# Editing a minibinder against a bacterial muconolactone isomerase domain

The surface covered by this binder consists of two helical stretches and their adjoining loops, on a bacterial muconolactone isomerase domain-containing protein. One stretch mixes lysines and a glutamate with threonine and valine. The other presents proline, methionine and tyrosine beside an arginine.

Target sequence: MLVMGIFKLRKPAGMSDKEFYTVWQKESEAAMEAVRQGAIKAVWKAAGNPWVIAVIDVGSGDDIDHALQGLPIWRMGYQQMVESIEWIPLRPYENWAEDLKRLAAEAA

Starting binder, 82 residues: SARELLRRFVEVAYEAIADPESEELEEEAVDLAFAIHEAAGGGASARLTELRRQALHYFLSEGEYDRDEVREVLRQLEELAQ

A model of the two together, with the target as the first chain:
């Protein structure tokens, strides 16, 4: 199952810009490697917001928590840099298109 | 190994504190701190993780951290390296 994670980062009180961006840089290196290895389907930085958007393929909610625990931000003890995460389960659009054929027919 | 990297981190970090004008020592300490993370994988204790984060906070805050607090962090990291 594909899930989209929206990671909203915020610099904690008492953290310098240097510390914040250096830790994020290390996270970005791991994220780009994970994309290259196929462990993350895709990743984007939200333009104009300190958010990272990632799409991963998981078998269960356990996989989501295990993926979080493996992130450099978590393993380095910097999870306070992540203000919130929104998880959005995704369906292949083709599957929805098939549903729409049936729903349109039934509405008639 | 993670333990060998930790011993080297402690050594370089003490040198960096003694020579705060050395950007090279600061950068080496930061690099070693991140290398410990990679070498430890998922096996790092919560204590090691927090102490390492505290040390990184000092070196990445451009010396605004209390030096006595940093020395205490390094002493505890040195204990873990044994």
């Amino acid at each position: 199952m594909l899930v989209m994670g929206i990671f909203k980062l915020r610099k904690p009180a008492g953290m310098s810009d240097k510390e914040f961006y250096t830790v994020w840089q290390k996270e970005s290196e791991a994220a780009m490697e994970a994309v290259r290895q196929g462990a993350i389907k895709a990743v984007w930085k939200a333009a104009g917001n300190p958010w990272v958007i990632a799409v991963i393929d998981v078998g269960s909610g356990d996989d989501i928590d295990h993926a979080l625990q493996g992130l450099p931000i978590w393993r380095m003890g910097y999870q306070q840099m992540v203000e919130s995460i929104e998880w959005i389960p995704l369906r292949p659009y083709e599957n929805w298109a098939e549903d729409l054929k049936r729903l349109a027919a039934e509405a008639a | 190994s993670a333990r060998e990297l930790l011993r080297r981190f402690v050594e370089v970090a003490y040198e960096a504190i003694a020579d705060p004008e050395s950007e090279e020592l600061e950068e080496e300490a930061v690099d070693l701190a991140f290398a410990i993370h990679e070498a430890a994988g998922g096996g790092a204790s919560a204590r090691l993780t927090e102490l390492r984060r505290q040390a990184l906070h000092y070196f990445l805050s451009e010396g605004e951290y209390d030096r006595d607090e940093v020395r205490e962090v390094l002493r505890q990291l040195e204990e873990l390296a044994q």

Nothing here was measured: all structures and outcomes are computed predictions.

The binder met this surface mainly through helices 2 and 3. Each mutant was built from the best design so far, called the reference, and compared with it. Edits always refer to binder residues.

## 1. H37->D

The modeled complex suggested that H37->D tightened binding relative to the starting design. On helix 2, histidine had rested against target P72, R75 and M76. Aspartate gave up P72 but formed a salt bridge with R75, which plausibly outweighed the loss of binder G41's backbone hydrogen bond to that arginine. This mutant became the reference.

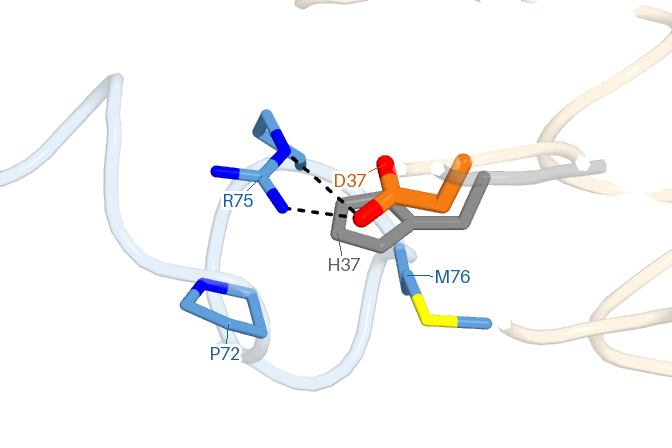
H37->D beside target P72, R75 and M76, with the old side chain gray, the new one orange and target residues blue. Dashes in these pictures mark polar contacts in a single prediction; some don't hold up in repeat predictions, and the text doesn't count them.

## 2. V30->F + E62->P

The V30->F + E62->P mutant was predicted to associate less readily than the reference. Valine had only grazed target T22, whereas phenylalanine covered T22, V23 and K26, seemingly displacing binder F34 from T22 and V23. In the loop, proline lost glutamate's contacts with target S16 and K18. New hydrogen bonds from binder S61 to target S16 did not appear to compensate, and both edits were dropped.

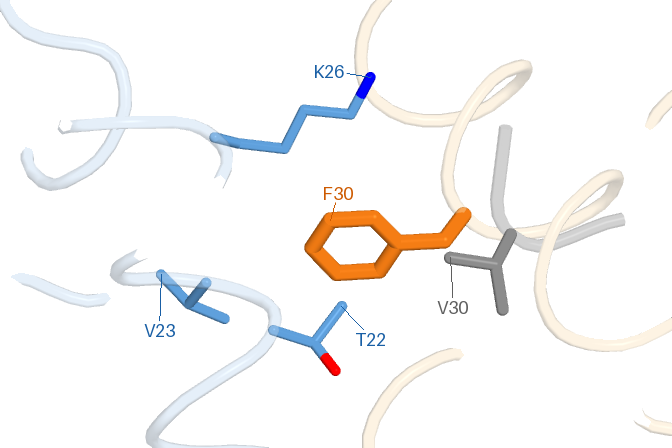
V30->F beside target T22, V23 and K26.

## 3. F34->K + L56->F

With F34->K + L56->F, the complex seemed far more loosely bound in the model, with no reliable placement. Binder F34 had bridged both stretches, touching target T22, V23, K26 and M76, while L56 on helix 3 made only glancing contact. Lysine may have put unwelcome charge near target K26, though either edit could be responsible.

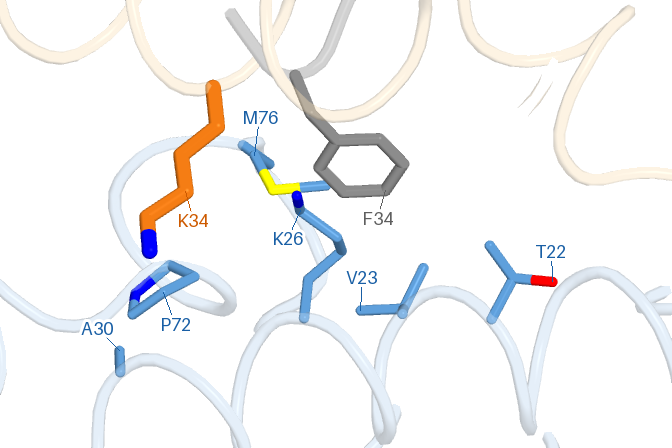
F34->K beside target T22, V23, K26, A30, P72 and M76.

## 4. E26->R + F34->Q

Modeling suggested that E26->R + F34->Q greatly loosened binding, leaving the binder's position uncertain. Binder E26 had formed a salt bridge with target K18, which arginine would be expected to repel. Glutamine, meanwhile, could offer little of phenylalanine's broad nonpolar face.

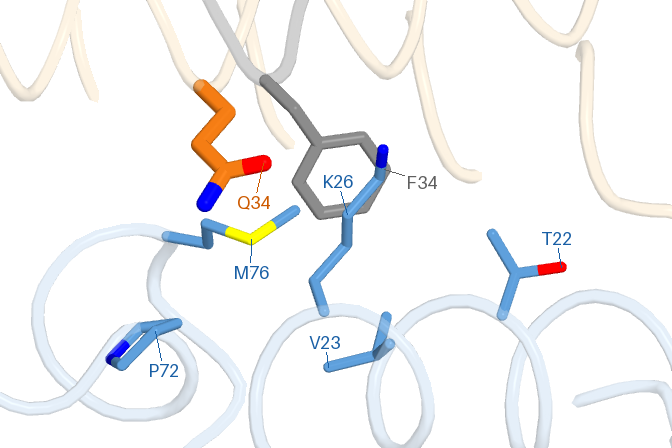
F34->Q beside target T22, V23, K26, P72 and M76.

## 5. E26->D + R52->H

The E26->D + R52->H mutant was expected to associate less readily than the reference. Aspartate kept the charge but lost the salt bridge to target K18, and histidine only brushed target M76, where arginine had lain against it. Both replacements are shorter, so reach may have been the problem.

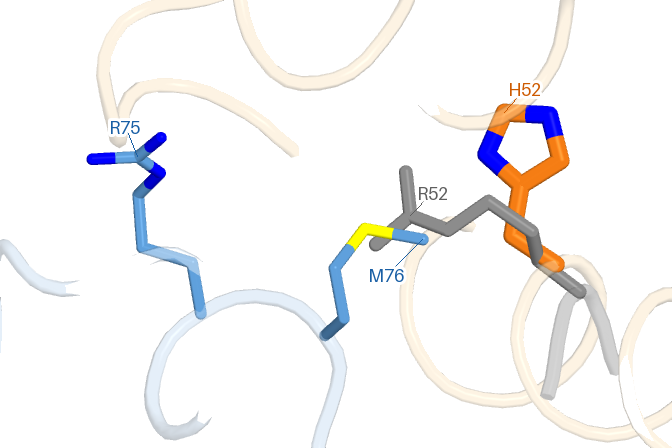
R52->H beside target R75 and M76.

## 6. H57->Y + E62->D

With H57->Y + E62->D, the predicted complex looked much looser, and its geometry was unresolved. Binder H57 had hydrogen-bonded to target E19, and E62 to the backbone of target K18. A larger ring and a shorter acid could each have disturbed those bonds.

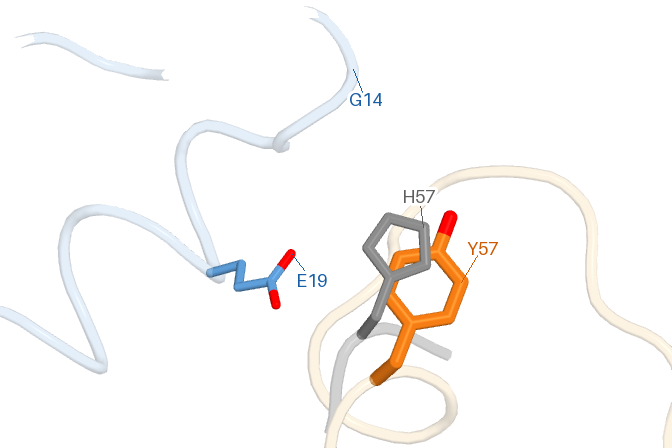
H57->Y beside target G14 and E19.

## 7. D37->K + R53->W

The model indicated that D37->K + R53->W sharply weakened binding, and gave no trustworthy arrangement. Lysine put a positive charge where aspartate had paired with target R75. Tryptophan replaced a flexible arginine lying against target Y78, so repulsion and crowding were both plausible.

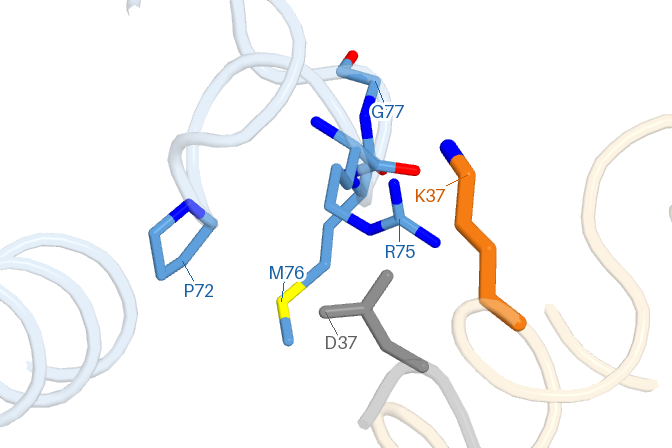
D37->K beside target P72, R75, M76 and G77.

## 8. E26->M + L56->F

The E26->M + L56->F mutant was predicted to associate far less readily, and could not be placed with confidence. Methionine removed the charge that paired with target K18. Leucine had only skimmed target E19, M76 and Y78, but that need not have meant there was room for a ring.

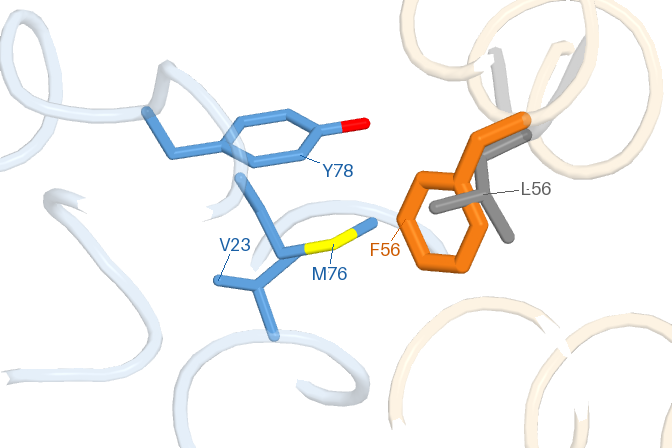
L56->F beside target V23, M76 and Y78.

## 9. R53->L + L60->V

With R53->L + L60->V, the modeled complex seemed far more loosely bound and had no dependable orientation. Binder L60 had nestled among target K18, E19 and T22, its backbone hydrogen-bonded to target S16. Valine may have fallen short there, as leucine may have done where R53 reached target Y78.

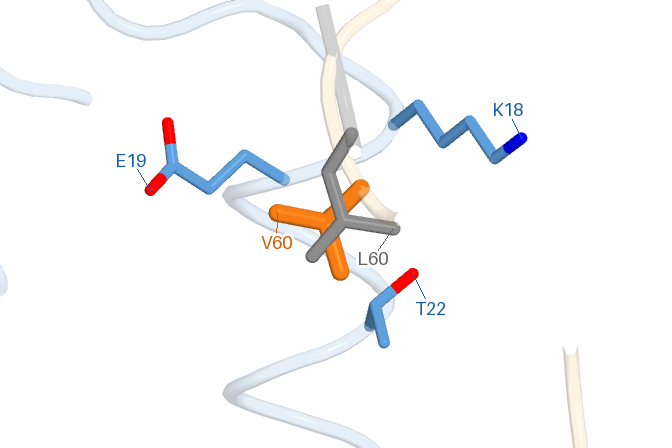
L60->V beside target K18, E19 and T22.

## 10. L60->F

The modeled complex suggested that L60->F loosened binding. Phenylalanine kept leucine's partners and its backbone hydrogen bond, but binder F34 lost touch with target T22. The extra bulk may have nudged the interface, and as a lone edit it pointed to leucine as the better fit.

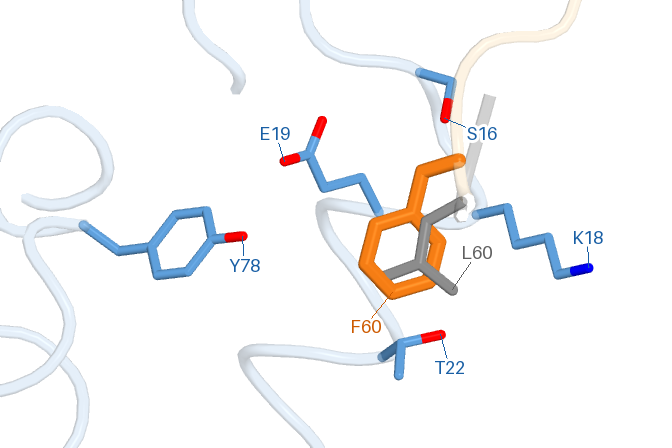
L60->F beside target S16, K18, E19, T22 and Y78.

## 11. L60->Y + E62->D

The L60->Y + E62->D mutant was computed to associate much less readily, with no clear docking position. Tyrosine brought a ring and a hydroxyl to leucine's site by target K18, E19 and T22, which may have crowded it further. The shortened loop acid could also have contributed.

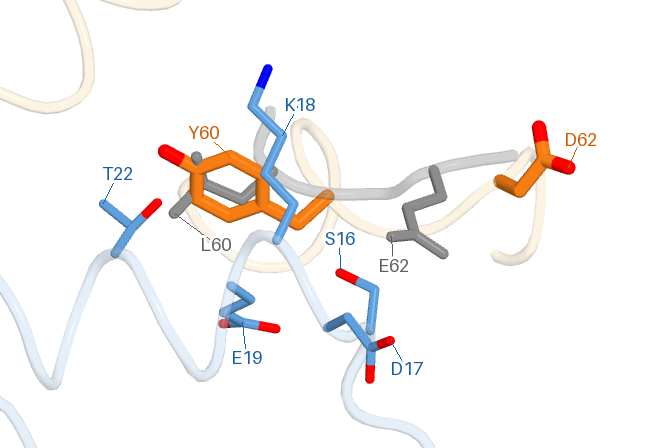
L60->Y + E62->D beside target S16, D17, K18, E19 and T22.

## 12. E62->D + E64->P

With E62->D + E64->P, the predicted complex seemed more tightly bound. Aspartate kept contact with target S16 and let go of K18, but also escaped the like charge of target D17. Neither residue at binder position 64 had lasting target contact, though proline may have stiffened the loop. Binder L56 settled against target Y78.

Both edits joined the reference. Their shares were inseparable, but the result cast suspicion on the tyrosines in mutants 6 and 11, which also carried D62.

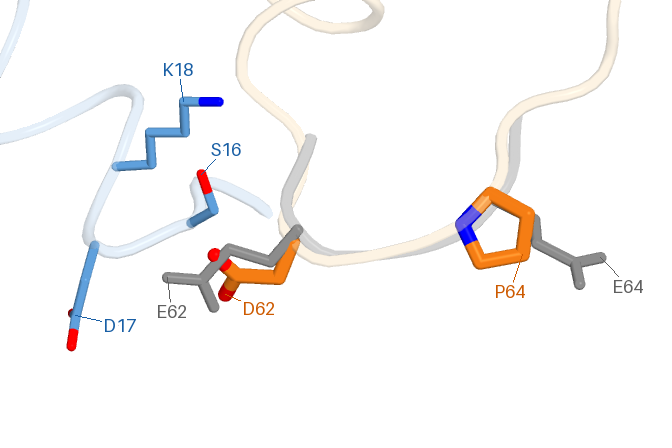
E62->D + E64->P with target S16, D17 and K18.

## 13. S1->G

The model suggested that S1->G left binding about the same. Neither residue engaged the target from the binder's N-terminus, and the reference kept its serine.

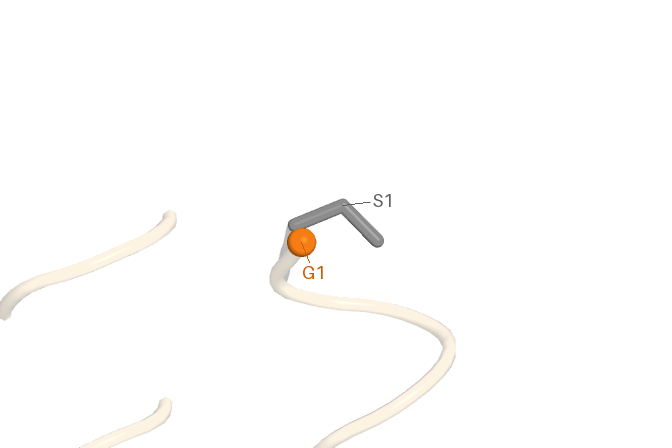
S1->G, with no target residue near enough to draw.

## 14. L56->G + F59->S

The L56->G + F59->S mutant was predicted to associate far less readily, and its placement was unreliable. Glycine removed the side chain resting on target Y78, and serine replaced a ring that had grazed target K18. Losing this nonpolar bulk may also have destabilized helix 3, since glycine favors helices poorly.

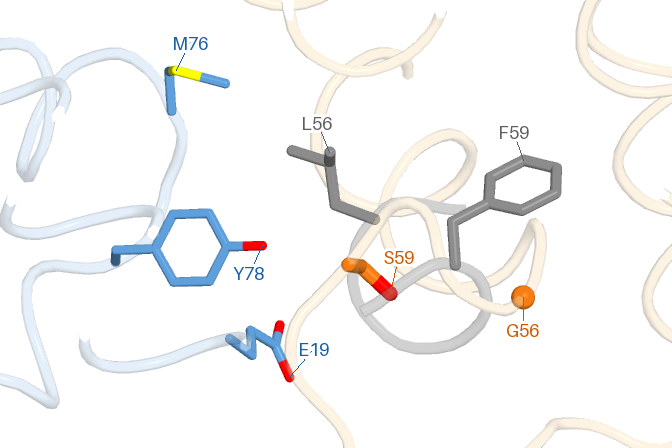
L56->G + F59->S laid onto the earlier design's pose, beside target E19, M76 and Y78.

## 15. R52->W + L60->G

With R52->W + L60->G, the computed complex appeared much looser, without a credible binding mode. Glycine would leave a hollow beside target K18, E19 and T22, while rigid tryptophan might not follow arginine's path along target M76.

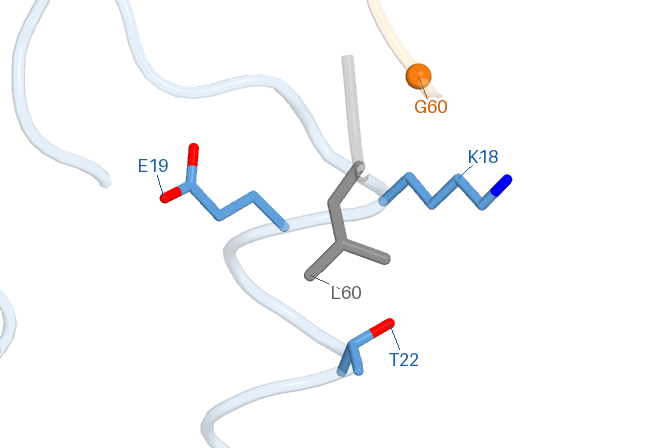
L60->G laid onto the earlier design's pose, beside target K18, E19 and T22.

## 16. R52->D + L60->F

Modeling suggested that R52->D + L60->F greatly loosened binding. Aspartate still touched target M76, and phenylalanine kept leucine's side-chain partners. However, both the backbone hydrogen bond at binder position 60 and binder D62's contact with target S16 vanished. L60->F alone had cost less on an earlier reference, so the charge reversal may have added to the damage.

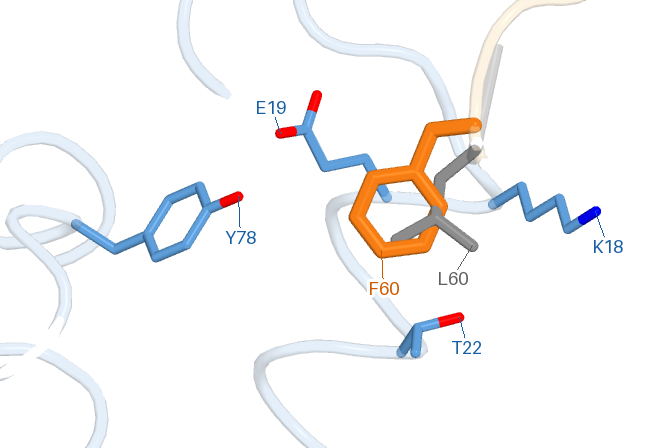
L60->F beside target K18, E19, T22 and Y78.

## 17. D31->E + D37->F

The D31->E + D37->F mutant was expected to associate far less readily. On helix 2, the longer glutamate lost D31's salt bridge to target K26. Phenylalanine covered target P72, R75 and M76 but could not pair with the arginine's charge. Binder R52 and L56 also slipped off target M76 and Y78, respectively, so the ring's added coverage seemed a poor trade.

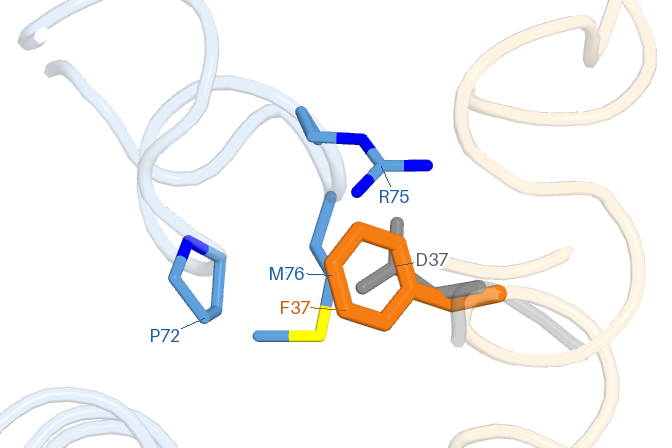
D37->F beside target P72, R75 and M76.

## 18. A16->L + L80->F

With A16->L + L80->F, the modeled complex seemed more tightly bound. These positions, on binder helices 1 and 4, had no persistent target contact before or after. Yet binder V30 gained target T22 and K26, and F34 gained P72, while L56 left Y78. The larger side chains may have adjusted the binder's own packing, though the contacts did not reveal how. Both edits were carried forward.

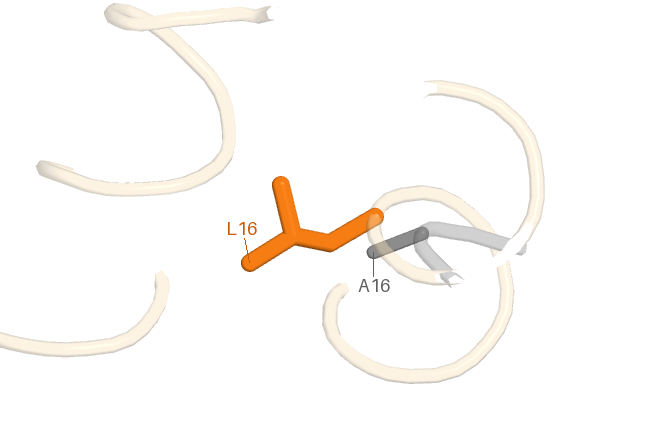
A16->L, with no target residue near enough to draw.

## 19. D37->H + D62->A

The model suggested that D37->H + D62->A loosened binding. In this reference, D37 touched target R75 and M76 without a steady salt bridge. Histidine hydrogen-bonded to R75 but lost M76, and alanine scarcely reached target S16. Binder F34 also lost target Y78, and R53 its hydrogen bond to the M76 backbone. The reference stayed unchanged.

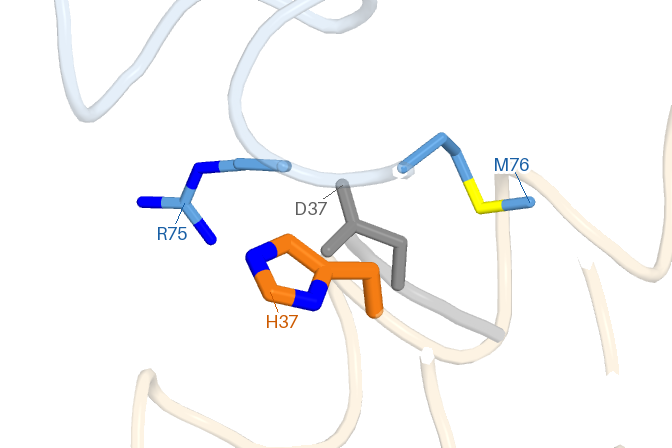
D37->H beside target R75 and M76.

## What this target wants from a binder

The best design was mutant 18, carrying H37->D + E62->D + E64->P + A16->L + L80->F. It was predicted to bind far better than the start, with a confidently modeled interface.

Final sequence: SARELLRRFVEVAYELIADPESEELEEEAVDLAFAIDEAAGGGASARLTELRRQALHYFLSDGPYDRDEVREVLRQLEEFAQ

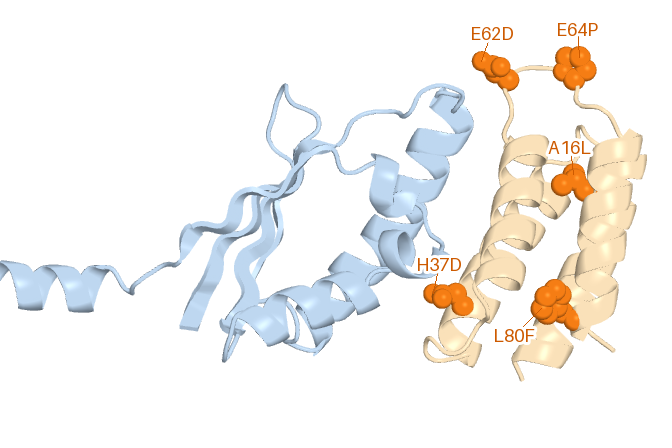
The final complex, with the target pale blue, the binder pale orange and side chains that differ from the start as orange spheres.

The predictions favored a nonpolar center: binder F34 across target V23, K26, P72, M76 and Y78, a modest V30 beside it, and leucines at 56 and 60. Around it, they favored acids facing positive charges, with binder E26 at target K18, D31 at K26 and D37 at R75. On helix 3, T49 and the long R52 and R53 lay against target M76, while H57 hydrogen-bonded to target E19. Binder D62 by target S16 was favored together with P64, as were L16 and F80 together away from the interface.

The predictions argued against polar replacements for F34, positive charge at binder positions 26 or 37, changing the length of the acids at 26 or 31, and larger or smaller residues at 56 and 60. Most of these warnings came from paired edits and remain inferences; only the preferences for aspartate over histidine at 37 and leucine over phenylalanine at 60 were isolated.